# Designing a minibinder against an immunity protein 40 domain

A tyrosine stands on one strand of this target site, with a hydrophobic patch, a pair of glycines and several acidic side chains nearby. The target is an immunity protein 40 domain-containing protein from Euryarchaeota, possibly just one domain of it. All structures and binding outcomes here are computed rather than measured.

Target sequence: MNRKYGFPSYFPEILLEKAVDLKEIGIYNYAWKSDESIATVEFLANNGFIILGGDVFSLNNEVIESTGDSWYFESENIREKATIDESKEQAVSYIEKYAKKNTDEEYIYSIVFEASK

Starting binder, 84 residues: SRRRRRRAREEVLRRVAEELAERAAGDPQLFLSFLLTAREYLRYYQVFGELPPPTEGVDDNPEFAEFAREYLGELLEEAARARR

The two are predicted to dock like this:
């Protein structure tokens, strides 16, 4: 079954069940709380996707707001040698650091990804 | 360098945000949608050196489609030339 927003049809249902659909604020993507977003990053990377970056939103009392915070995968080997593992490590590091620093609100993370070429 | 790439990206995004604010015509949800889509394009371009194929949703919006056709490609090429 095809998932929305370019997620592969085999993406785990248990992660989808925990997703916040950002469509209600006009964004065509899912977002997850920190632990589930890391699981999502790891799943996608293990299945051949480069994690291009992501965006951070706050979720308080069912209200979703953009924080303006985001990350971009920065490869030392631009264009030809971007590695899935590097992109995964940068994404996980960003999310973990963000969650530790910002403990007074609930945050959710959307993931931007693409099949490795 | 990473610092130089980050500054070039931020400059492109600032110019992009200014243009998209006008095209969103004061609609903050539409503006956010446009901006995040442009960020996705920039992320893709920085890794693959090309624009991604169109995706459903925002890419079907005529204001965004016109922006992407007229502006985004030129801005990304300008940023690429500045790396030299």
């Amino acid at each position: 079954m095809n998932r929305k927003y370019g997620f592969p049809s085999y993406f785990p249902e248990i992660l989808l069940e925990k997703a916040v659909d950002l469509k209600e604020i006009g964004i065509y993507n899912y977002a997850w709380k920190s632990d589930e977003s890391i699981a999502t990053v790891e799943f996608l990377a293990n299945n051949g996707f480069i994690i291009l970056g992501g965006d951070v939103f706050s979720l308080n009392n069912e209200v979703i707001e953009s924080t303006g915070d985001s990350w971009y995968f920065e490869s030392e080997n631009i264009r030809e040698k971007a590695t899935i593992d590097e992109s995964k490590e940068q994404a996980v590091s960003y999310i973990e650091k963000y969650a530790k620093k910002n403990t007074d609100e609930e945050y959710i993370y959307s993931i931007v990804f693409e099949a490795s070429k | 360098s990473r610092r130089r790439r980050r500054r070039a990206r931020e400059e492109v995004l600032r110019r992009v945000a200014e243009e998209l604010a006008e095209r969103a015509a004061g609609d903050p949800q539409l503006f956010l949608s446009f901006l995040l889509t442009a960020r996705e394009y920039l992320r893709y371009y920085q890794v693959f050196g090309e624009l991604p194929p169109p995706t459903e949703g925002v890419d079907d919006n005529p204001e965004f489609a016109e922006f992407a056709r007229e502006y985004l490609g030129e801005l990304l090429e300008e940023a690429a030339r500045a790396r030299r």

That tyrosine is the target's Tyr72, and the binder meets it with both its first and second helices. Each trial makes substitutions in the running best, initially the starting binder, and is compared with it.

## Trial 1

Does the Leu13→Asn, Arg43→Asn, Val47→Ile variant hold on to the target more tightly?

Prediction: Seemingly not; its grip loosens greatly, and the starting binder is kept.

In the starting binder, Leu13 rests on the target's Tyr72 and Val47 on its Leu52. Arg43 lies across the target's Leu52, Gly53, Gly54, Tyr72 and Val112, hydrogen-bonds to the backbone of Gly54 and Trp71, and pairs with Asp55. Asparagine lacks that reach and charge, a plausible cause, but the variant cannot be placed reliably and the substitutions cannot be separated.

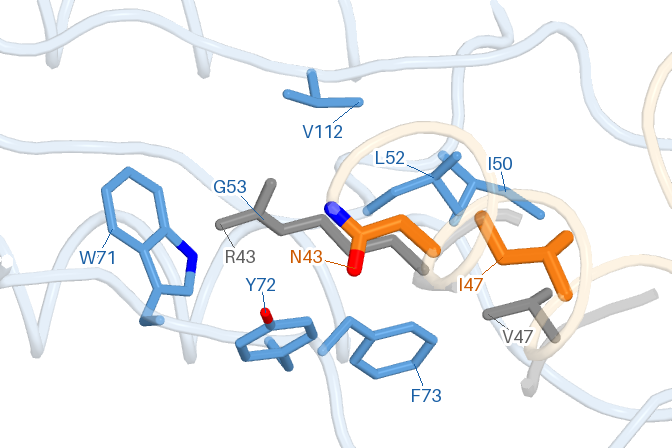
Arg43→Asn and Val47→Ile, laid onto the earlier design's pose near target Leu52, Trp71 and Tyr72, with old side chains gray, new ones orange and target residues blue. The close-ups each come from a single predicted structure, whose polar contacts are dashed; the description keeps to bonds found in a majority of the models.

## Trial 2

Good or bad for binding: Glu50→Ile?

Prediction: Bad, so it is dropped.

Glu50, in a binder loop, forms a salt bridge with the target's Lys117. Uncharged isoleucine finds no lasting partner. Other contacts shift too, with binder Tyr44 leaving target Leu52, so the bridge may help seat this part of the binder.

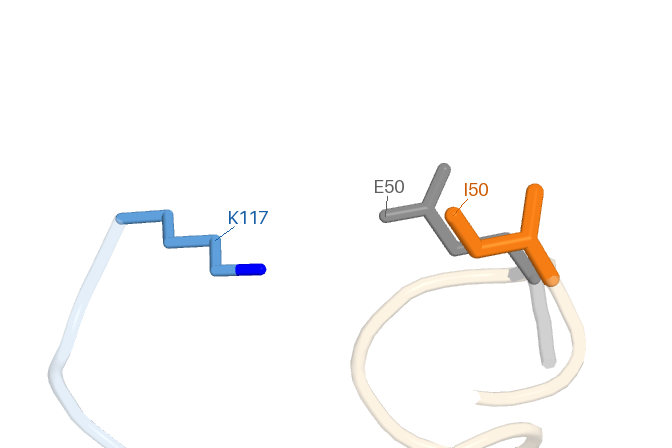
Glu50→Ile beside target Lys117.

## Trial 3

What would you expect if Arg9→Tyr and Leu36→Met were applied to the binder and then tested against the target?

Prediction: Expect weaker binding, likely. Neither is kept.

Arg9 in helix 1 lies against the target's Tyr72 and pairs with its Glu74; tyrosine holds neither. In helix 2, methionine keeps Leu36's contacts with target Ile27 and Asp55 but misses Phe57. Either loss could matter.

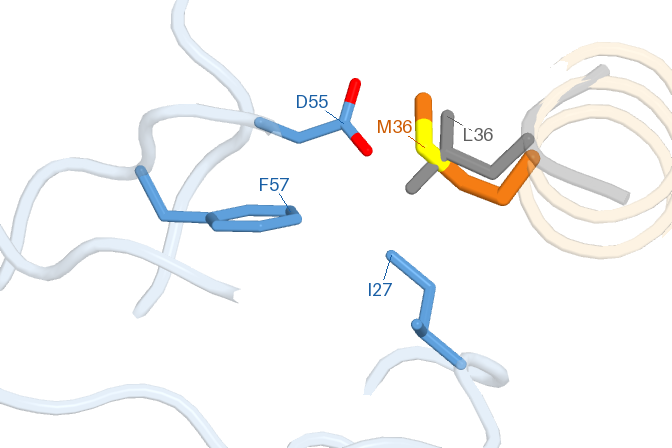
Leu36→Met with target Ile27, Asp55 and Phe57.

## Trial 4

Does the Glu40→Trp, Val47→Ser variant grip the target more tightly?

Prediction: Seemingly not; it is far weaker and is set aside.

Tryptophan sits against the target's Val112 just as Glu40 does, gaining no partner for its bulk. Small, polar serine only grazes the target's Leu52, which Val47 covers, and binder Tyr44 also slips off that leucine. Uncovering this hydrophobic spot is a reasonable suspect, though tryptophan may share the blame.

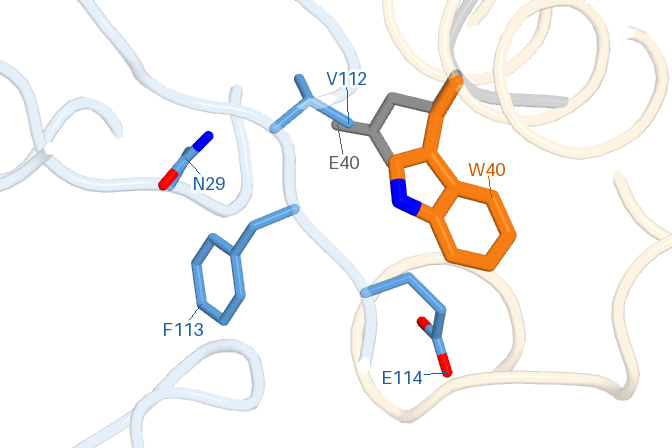
Glu40→Trp near target Val112 and Glu114.

## Trial 5

Good or bad for binding: Leu32→Ala with Ser33→Lys?

Prediction: Very bad. The running best is unchanged.

Early in helix 2, Leu32 nestles against the target's Ile27 and Ser66, while Ser33 hydrogen-bonds to the backbone of its Gly26. The variant has no dependable bound position. Alanine may leave a gap, and lysine may crowd the target's backbone.

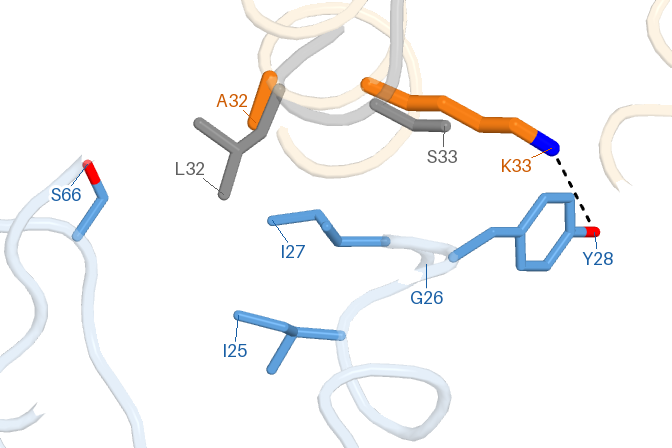
Leu32→Ala and Ser33→Lys near target Gly26, Ile27 and Ser66.

## Trial 6

What would you expect from Arg43→Val, Tyr44→Phe and Glu50→Arg?

Prediction: Expect much weaker binding, likely. All are discarded.

The model finds no convincing arrangement, so the reasons are inferred from the old contacts. Valine cannot reproduce Arg43's polar network. Phenylalanine lacks the hydroxyl with which Tyr44 bonds to the target's Lys117, and Arg50 would offer that same lysine a like charge.

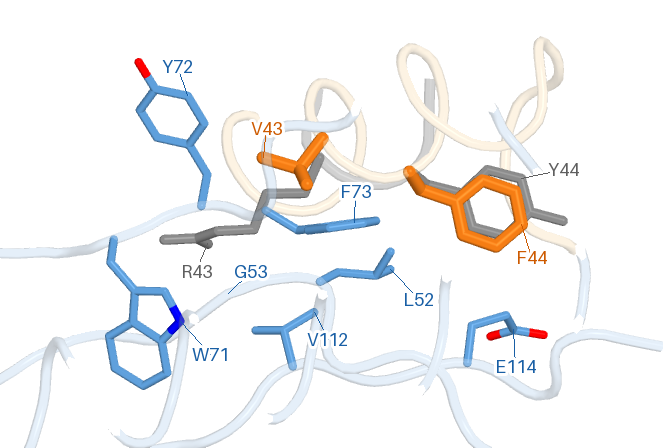
Arg43→Val and Tyr44→Phe near target Leu52, Tyr72 and Glu114.

## Trial 7

Does the Arg2→Lys variant hold on more tightly?

Prediction: Seemingly not; its grip stays similar, and it is not adopted.

At the tip of helix 1, Arg2 pairs with the target's Glu76, whereas lysine leans on its Glu74. Binder Arg5 also replaces Arg6 as Glu74's salt-bridge partner. This basic stretch apparently has interchangeable ways to meet the acidic loop.

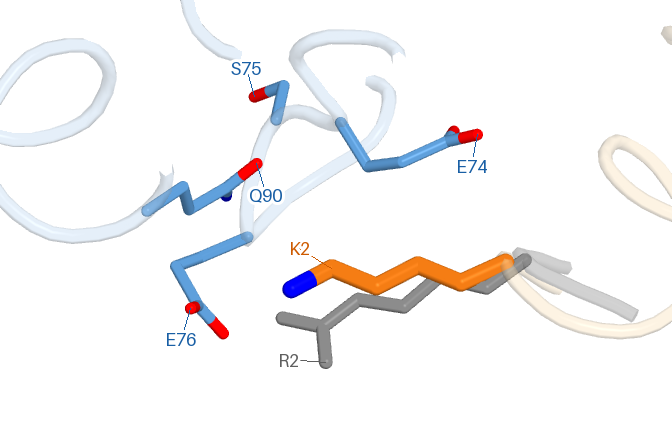
Arg2→Lys near target Glu74 and Glu76.

## Trial 8

Good or bad for binding: Arg9→Leu with Gly49→Trp?

Prediction: Very bad, and neither is retained.

Leucine cannot replace Arg9's salt bridge to the target's Glu74. Gly49 makes no regular target contact, but glycine permits backbone turns that tryptophan resists, so the binder's loop may be distorted. With the variant's placement uncertain, both explanations are tentative.

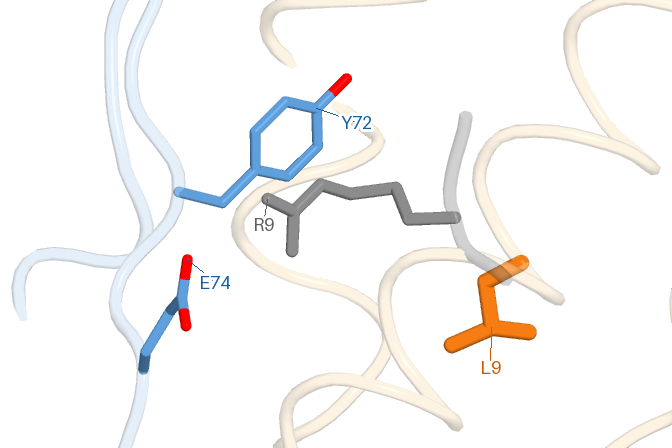
Arg9→Leu, laid onto the earlier design's pose, with target Tyr72 and Glu74.

## Trial 9

What would you expect from Arg2→Lys, Ser33→Ala and Glu40→Arg together?

Prediction: Expect stronger binding, probably. This variant becomes the running best.

Lys2 here keeps the salt bridge to the target's Glu76. Ala33 gives up the hydrogen bond to target Gly26, and Arg40 rests on target Val112 as glutamate does. These contacts do not explain the gain. Arginine may suit the acidic surroundings and alanine may steady the helix, but neither is tested alone.

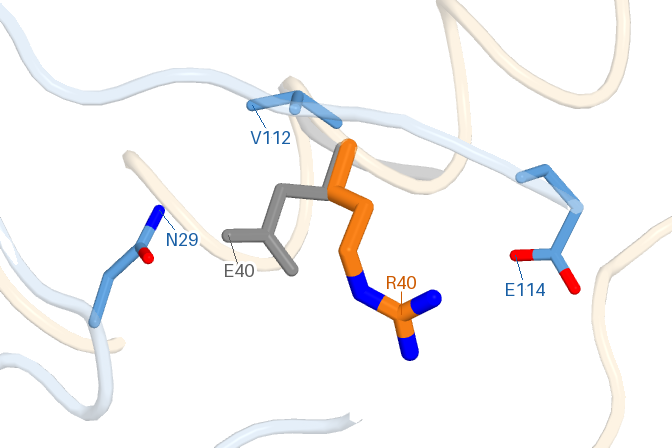
Glu40→Arg near target Val112 and Glu114.

## Trial 10

Does the Leu42→Val variant hold the target more tightly?

Prediction: Seemingly yes, and Val42 is carried forward.

Leu42 in helix 2 presses on the target's Tyr72, while the shorter valine only brushes it. Reduced contact does not itself explain the improvement. Perhaps the ring gains room to settle among its other binder neighbours.

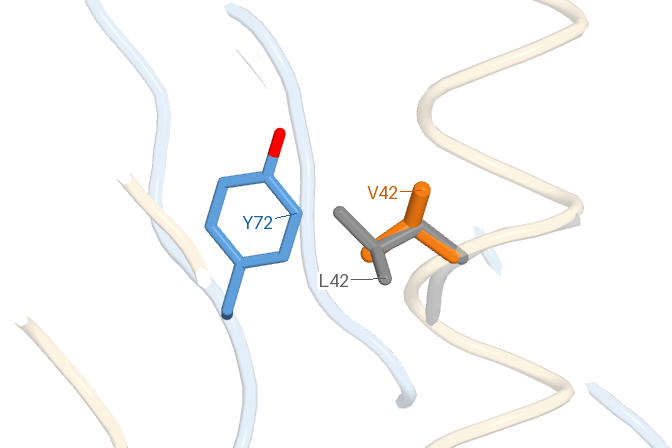
Leu42→Val beside target Tyr72.

## Trial 11

Good or bad for binding: Leu35→Ile with Thr55→Arg?

Prediction: Good. Both join the running best.

Neither leucine nor isoleucine at binder position 35 engages the target consistently, nor does the loop residue Thr55. The longer, positive Arg55 reaches the target's Glu114 and forms a salt bridge. That is the likelier source of the gain, although the pair is tested together.

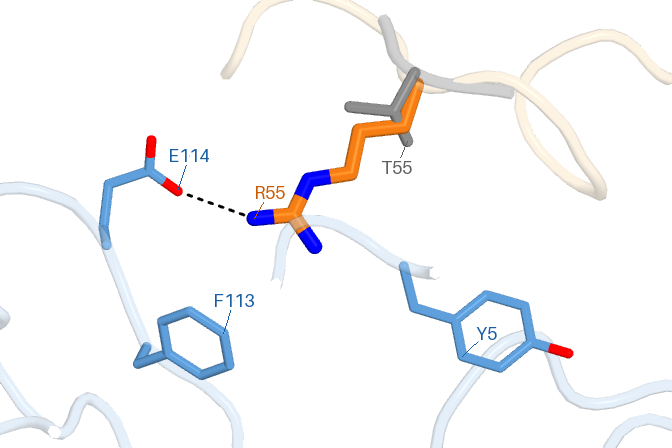
Thr55→Arg near target Tyr5, Phe113 and Glu114.

## Trial 12

What would you expect from Gln29→Thr, Arg39→Lys and Arg43→Trp?

Prediction: Expect weaker binding, likely, so none is kept.

Threonine retains little of Gln29's contact with the target's Ile25. Lys39 preserves the bridge to target Asp55 but trades packing on Tyr72 for a hydrogen bond to Ser70. Trp43 covers much the same surface as arginine, without its backbone hydrogen bonds or salt bridge. Binder Arg9 also loses target Glu74, and Leu13 loses Tyr72. Covering the surface may be insufficient without the polar bonds.

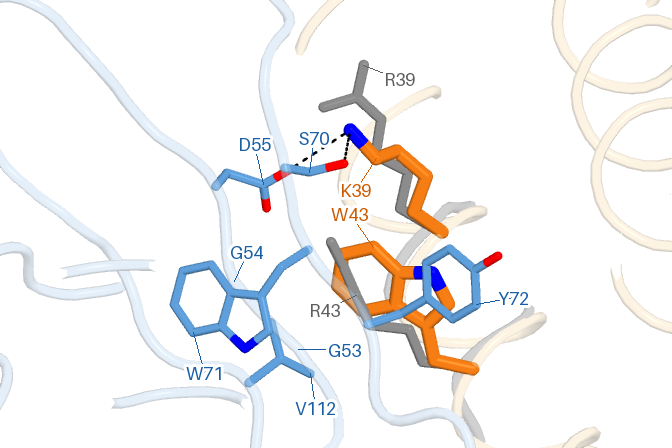
Arg43→Trp and Arg39→Lys near target Asp55, Ser70 and Tyr72.

## Trial 13

Does the Arg6→Tyr, Phe48→Tyr variant hold on more tightly?

Prediction: Seemingly not; its grip loosens, and the running best stands.

Tyr6 abandons Arg6's salt bridge to the target's Glu74. At the end of helix 2, Tyr48 exchanges phenylalanine's contact with target Glu114 for one with Lys117 and a hydrogen bond to the Ala115 backbone. The new bond may not repay those losses.

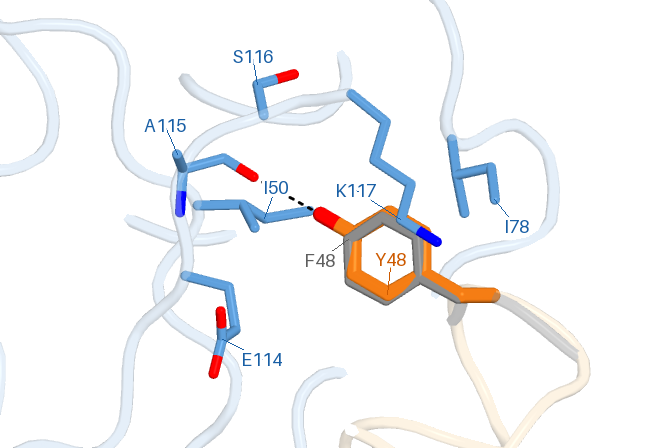
Phe48→Tyr near target Glu114, Ala115 and Lys117.

## Trial 14

Good or bad for binding: Lys2→Asn with Tyr44→Arg?

Prediction: Very bad. Both are dropped.

In the running best, Lys2 only skims the target's acidic loop, and asparagine does likewise. Arg44 gains a salt bridge to the target's Glu114 but loses tyrosine's packing on Leu52. This suggests that covering the leucine is worth more than another charge pair, though the lost charge at binder position 2 could contribute.

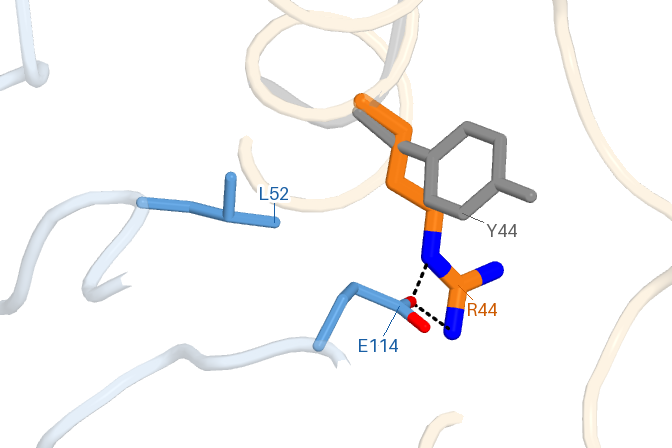
Tyr44→Arg with target Leu52 and Glu114.

## Trial 15

What would you expect from Lys2→Arg, Ala17→Val and Ile35→Leu?

Prediction: Expect roughly unchanged binding. The running best stays.

Arg2 turns lysine's light touch into salt bridges with the target's Glu74 and Glu76, but exposed pairs at a helix tip may be worth little. Binder positions 17 and 35 have no persistent target contact before or after. Restoring Leu35 without evident cost fits the idea that Arg55 supplies the gain in trial 11.

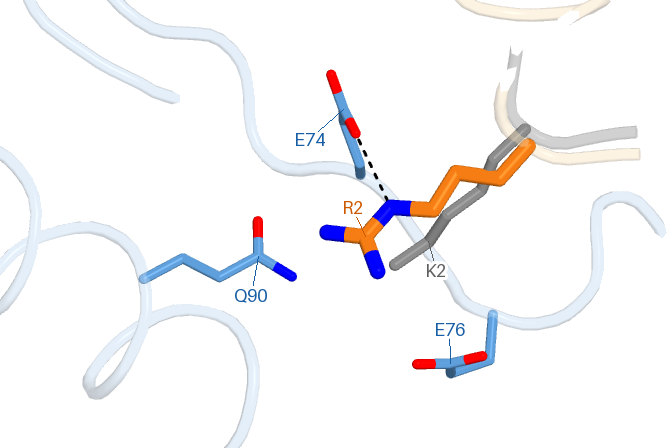
Lys2→Arg near target Glu74 and Glu76.

## Trial 16

Does the Arg39→Thr, Arg40→Glu, Val42→Gln variant grip more tightly?

Prediction: Seemingly not; its grip loosens sharply, and it is discarded.

Thr39 loses the salt bridge to the target's Asp55 and most contact with its Tyr72. Glu40 still touches target Val112 but returns negative charge to an acidic neighbourhood. Gln42 packs against and hydrogen-bonds to Tyr72, while binder Arg6 loses target Glu74 and Arg43 its packing on Gly54. The poorer charge match probably hurts, and glutamine may crowd the ring.

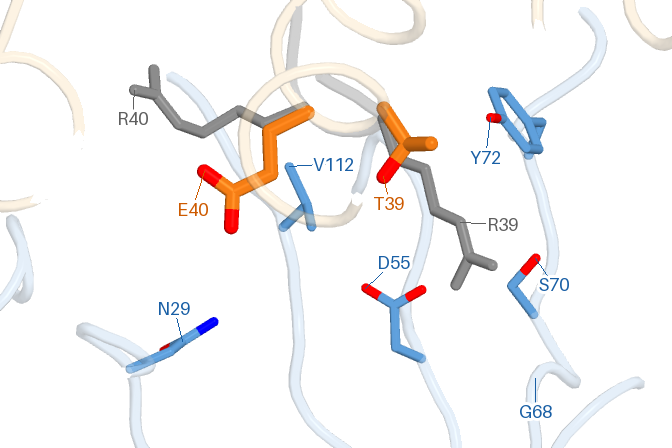
Arg39→Thr and Arg40→Glu near target Asp55, Tyr72 and Val112.

## Trial 17

Good or bad for binding: Arg43→His?

Prediction: Very bad. Arginine stays.

Histidine touches the target's Leu52 and Tyr72 and hydrogen-bonds to the Leu52 backbone. It misses the Asp55 salt bridge, the backbone bonds to Gly54 and Trp71, and the packing on the glycines and Val112. New hydrogen bonds from binder Arg39 to target Ser70 and Tyr72 do not compensate. This lone substitution isolates position 43, where arginine's length, charge and hydrogen-bond donors appear to work together.

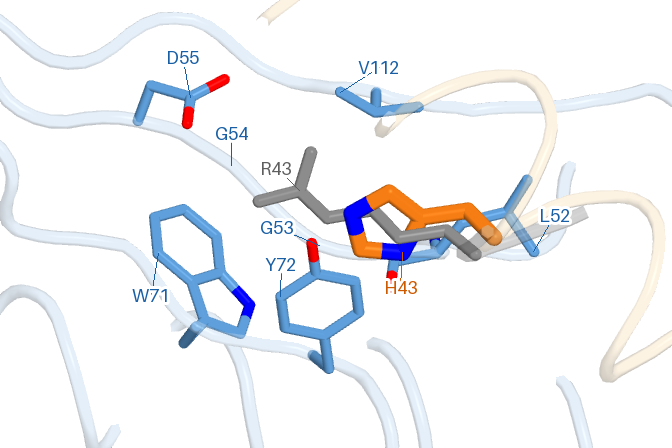
Arg43→His near target Leu52, Gly54, Asp55, Trp71 and Tyr72.

## The best design

The best design comes from trial 11 and carries Arg2→Lys, Ser33→Ala, Leu35→Ile, Glu40→Arg, Leu42→Val and Thr55→Arg. It is predicted to bind far better than the starting binder, with a confidently modelled interface.

Final sequence: SKRRRRRAREEVLRRVAEELAERAAGDPQLFLAFILTARRYVRYYQVFGELPPPREGVDDNPEFAEFAREYLGELLEEAARARR

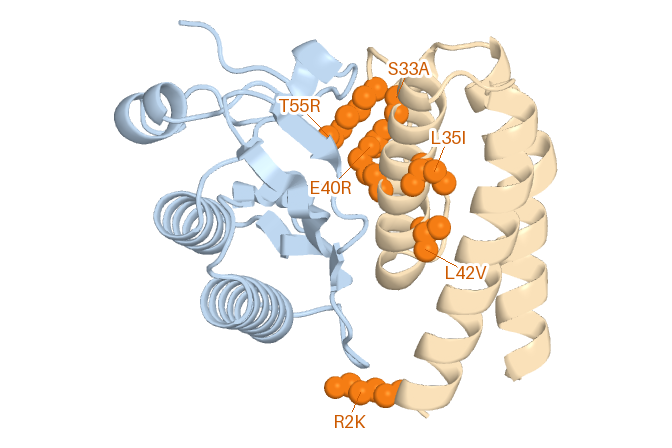
The whole final complex, with the target pale blue, the binder pale orange and side chains that differ from the start as orange spheres.

## What this target wants

The predictions favor arginine at binder position 43, lying over the target's glycine pair, bonding to its backbone and pairing with Asp55. Every variant replacing it fares worse. Around it they favor positive side chains facing target acids: Arg39 at Asp55, Arg6 and Arg9 at Glu74, and Arg55 at Glu114. Arg40, on target Val112, fits this charge pattern, while binder Glu50 appears worth keeping acidic. Position 2 accepts lysine or arginine.

They also favor hydrophobic cover, with binder Leu32 and Leu36 on target Ile27, Tyr44 and Val47 on Leu52, and Leu13 on Tyr72, although this evidence comes from combined substitutions. Beside Tyr72, binder position 42 does better with valine than leucine.

The changes to avoid, on these predictions, are removing the arginines that meet Asp55 and Glu74, trading the cover on Leu52 for polar side chains, and, more tentatively, putting bulk at binder positions 33 or 49.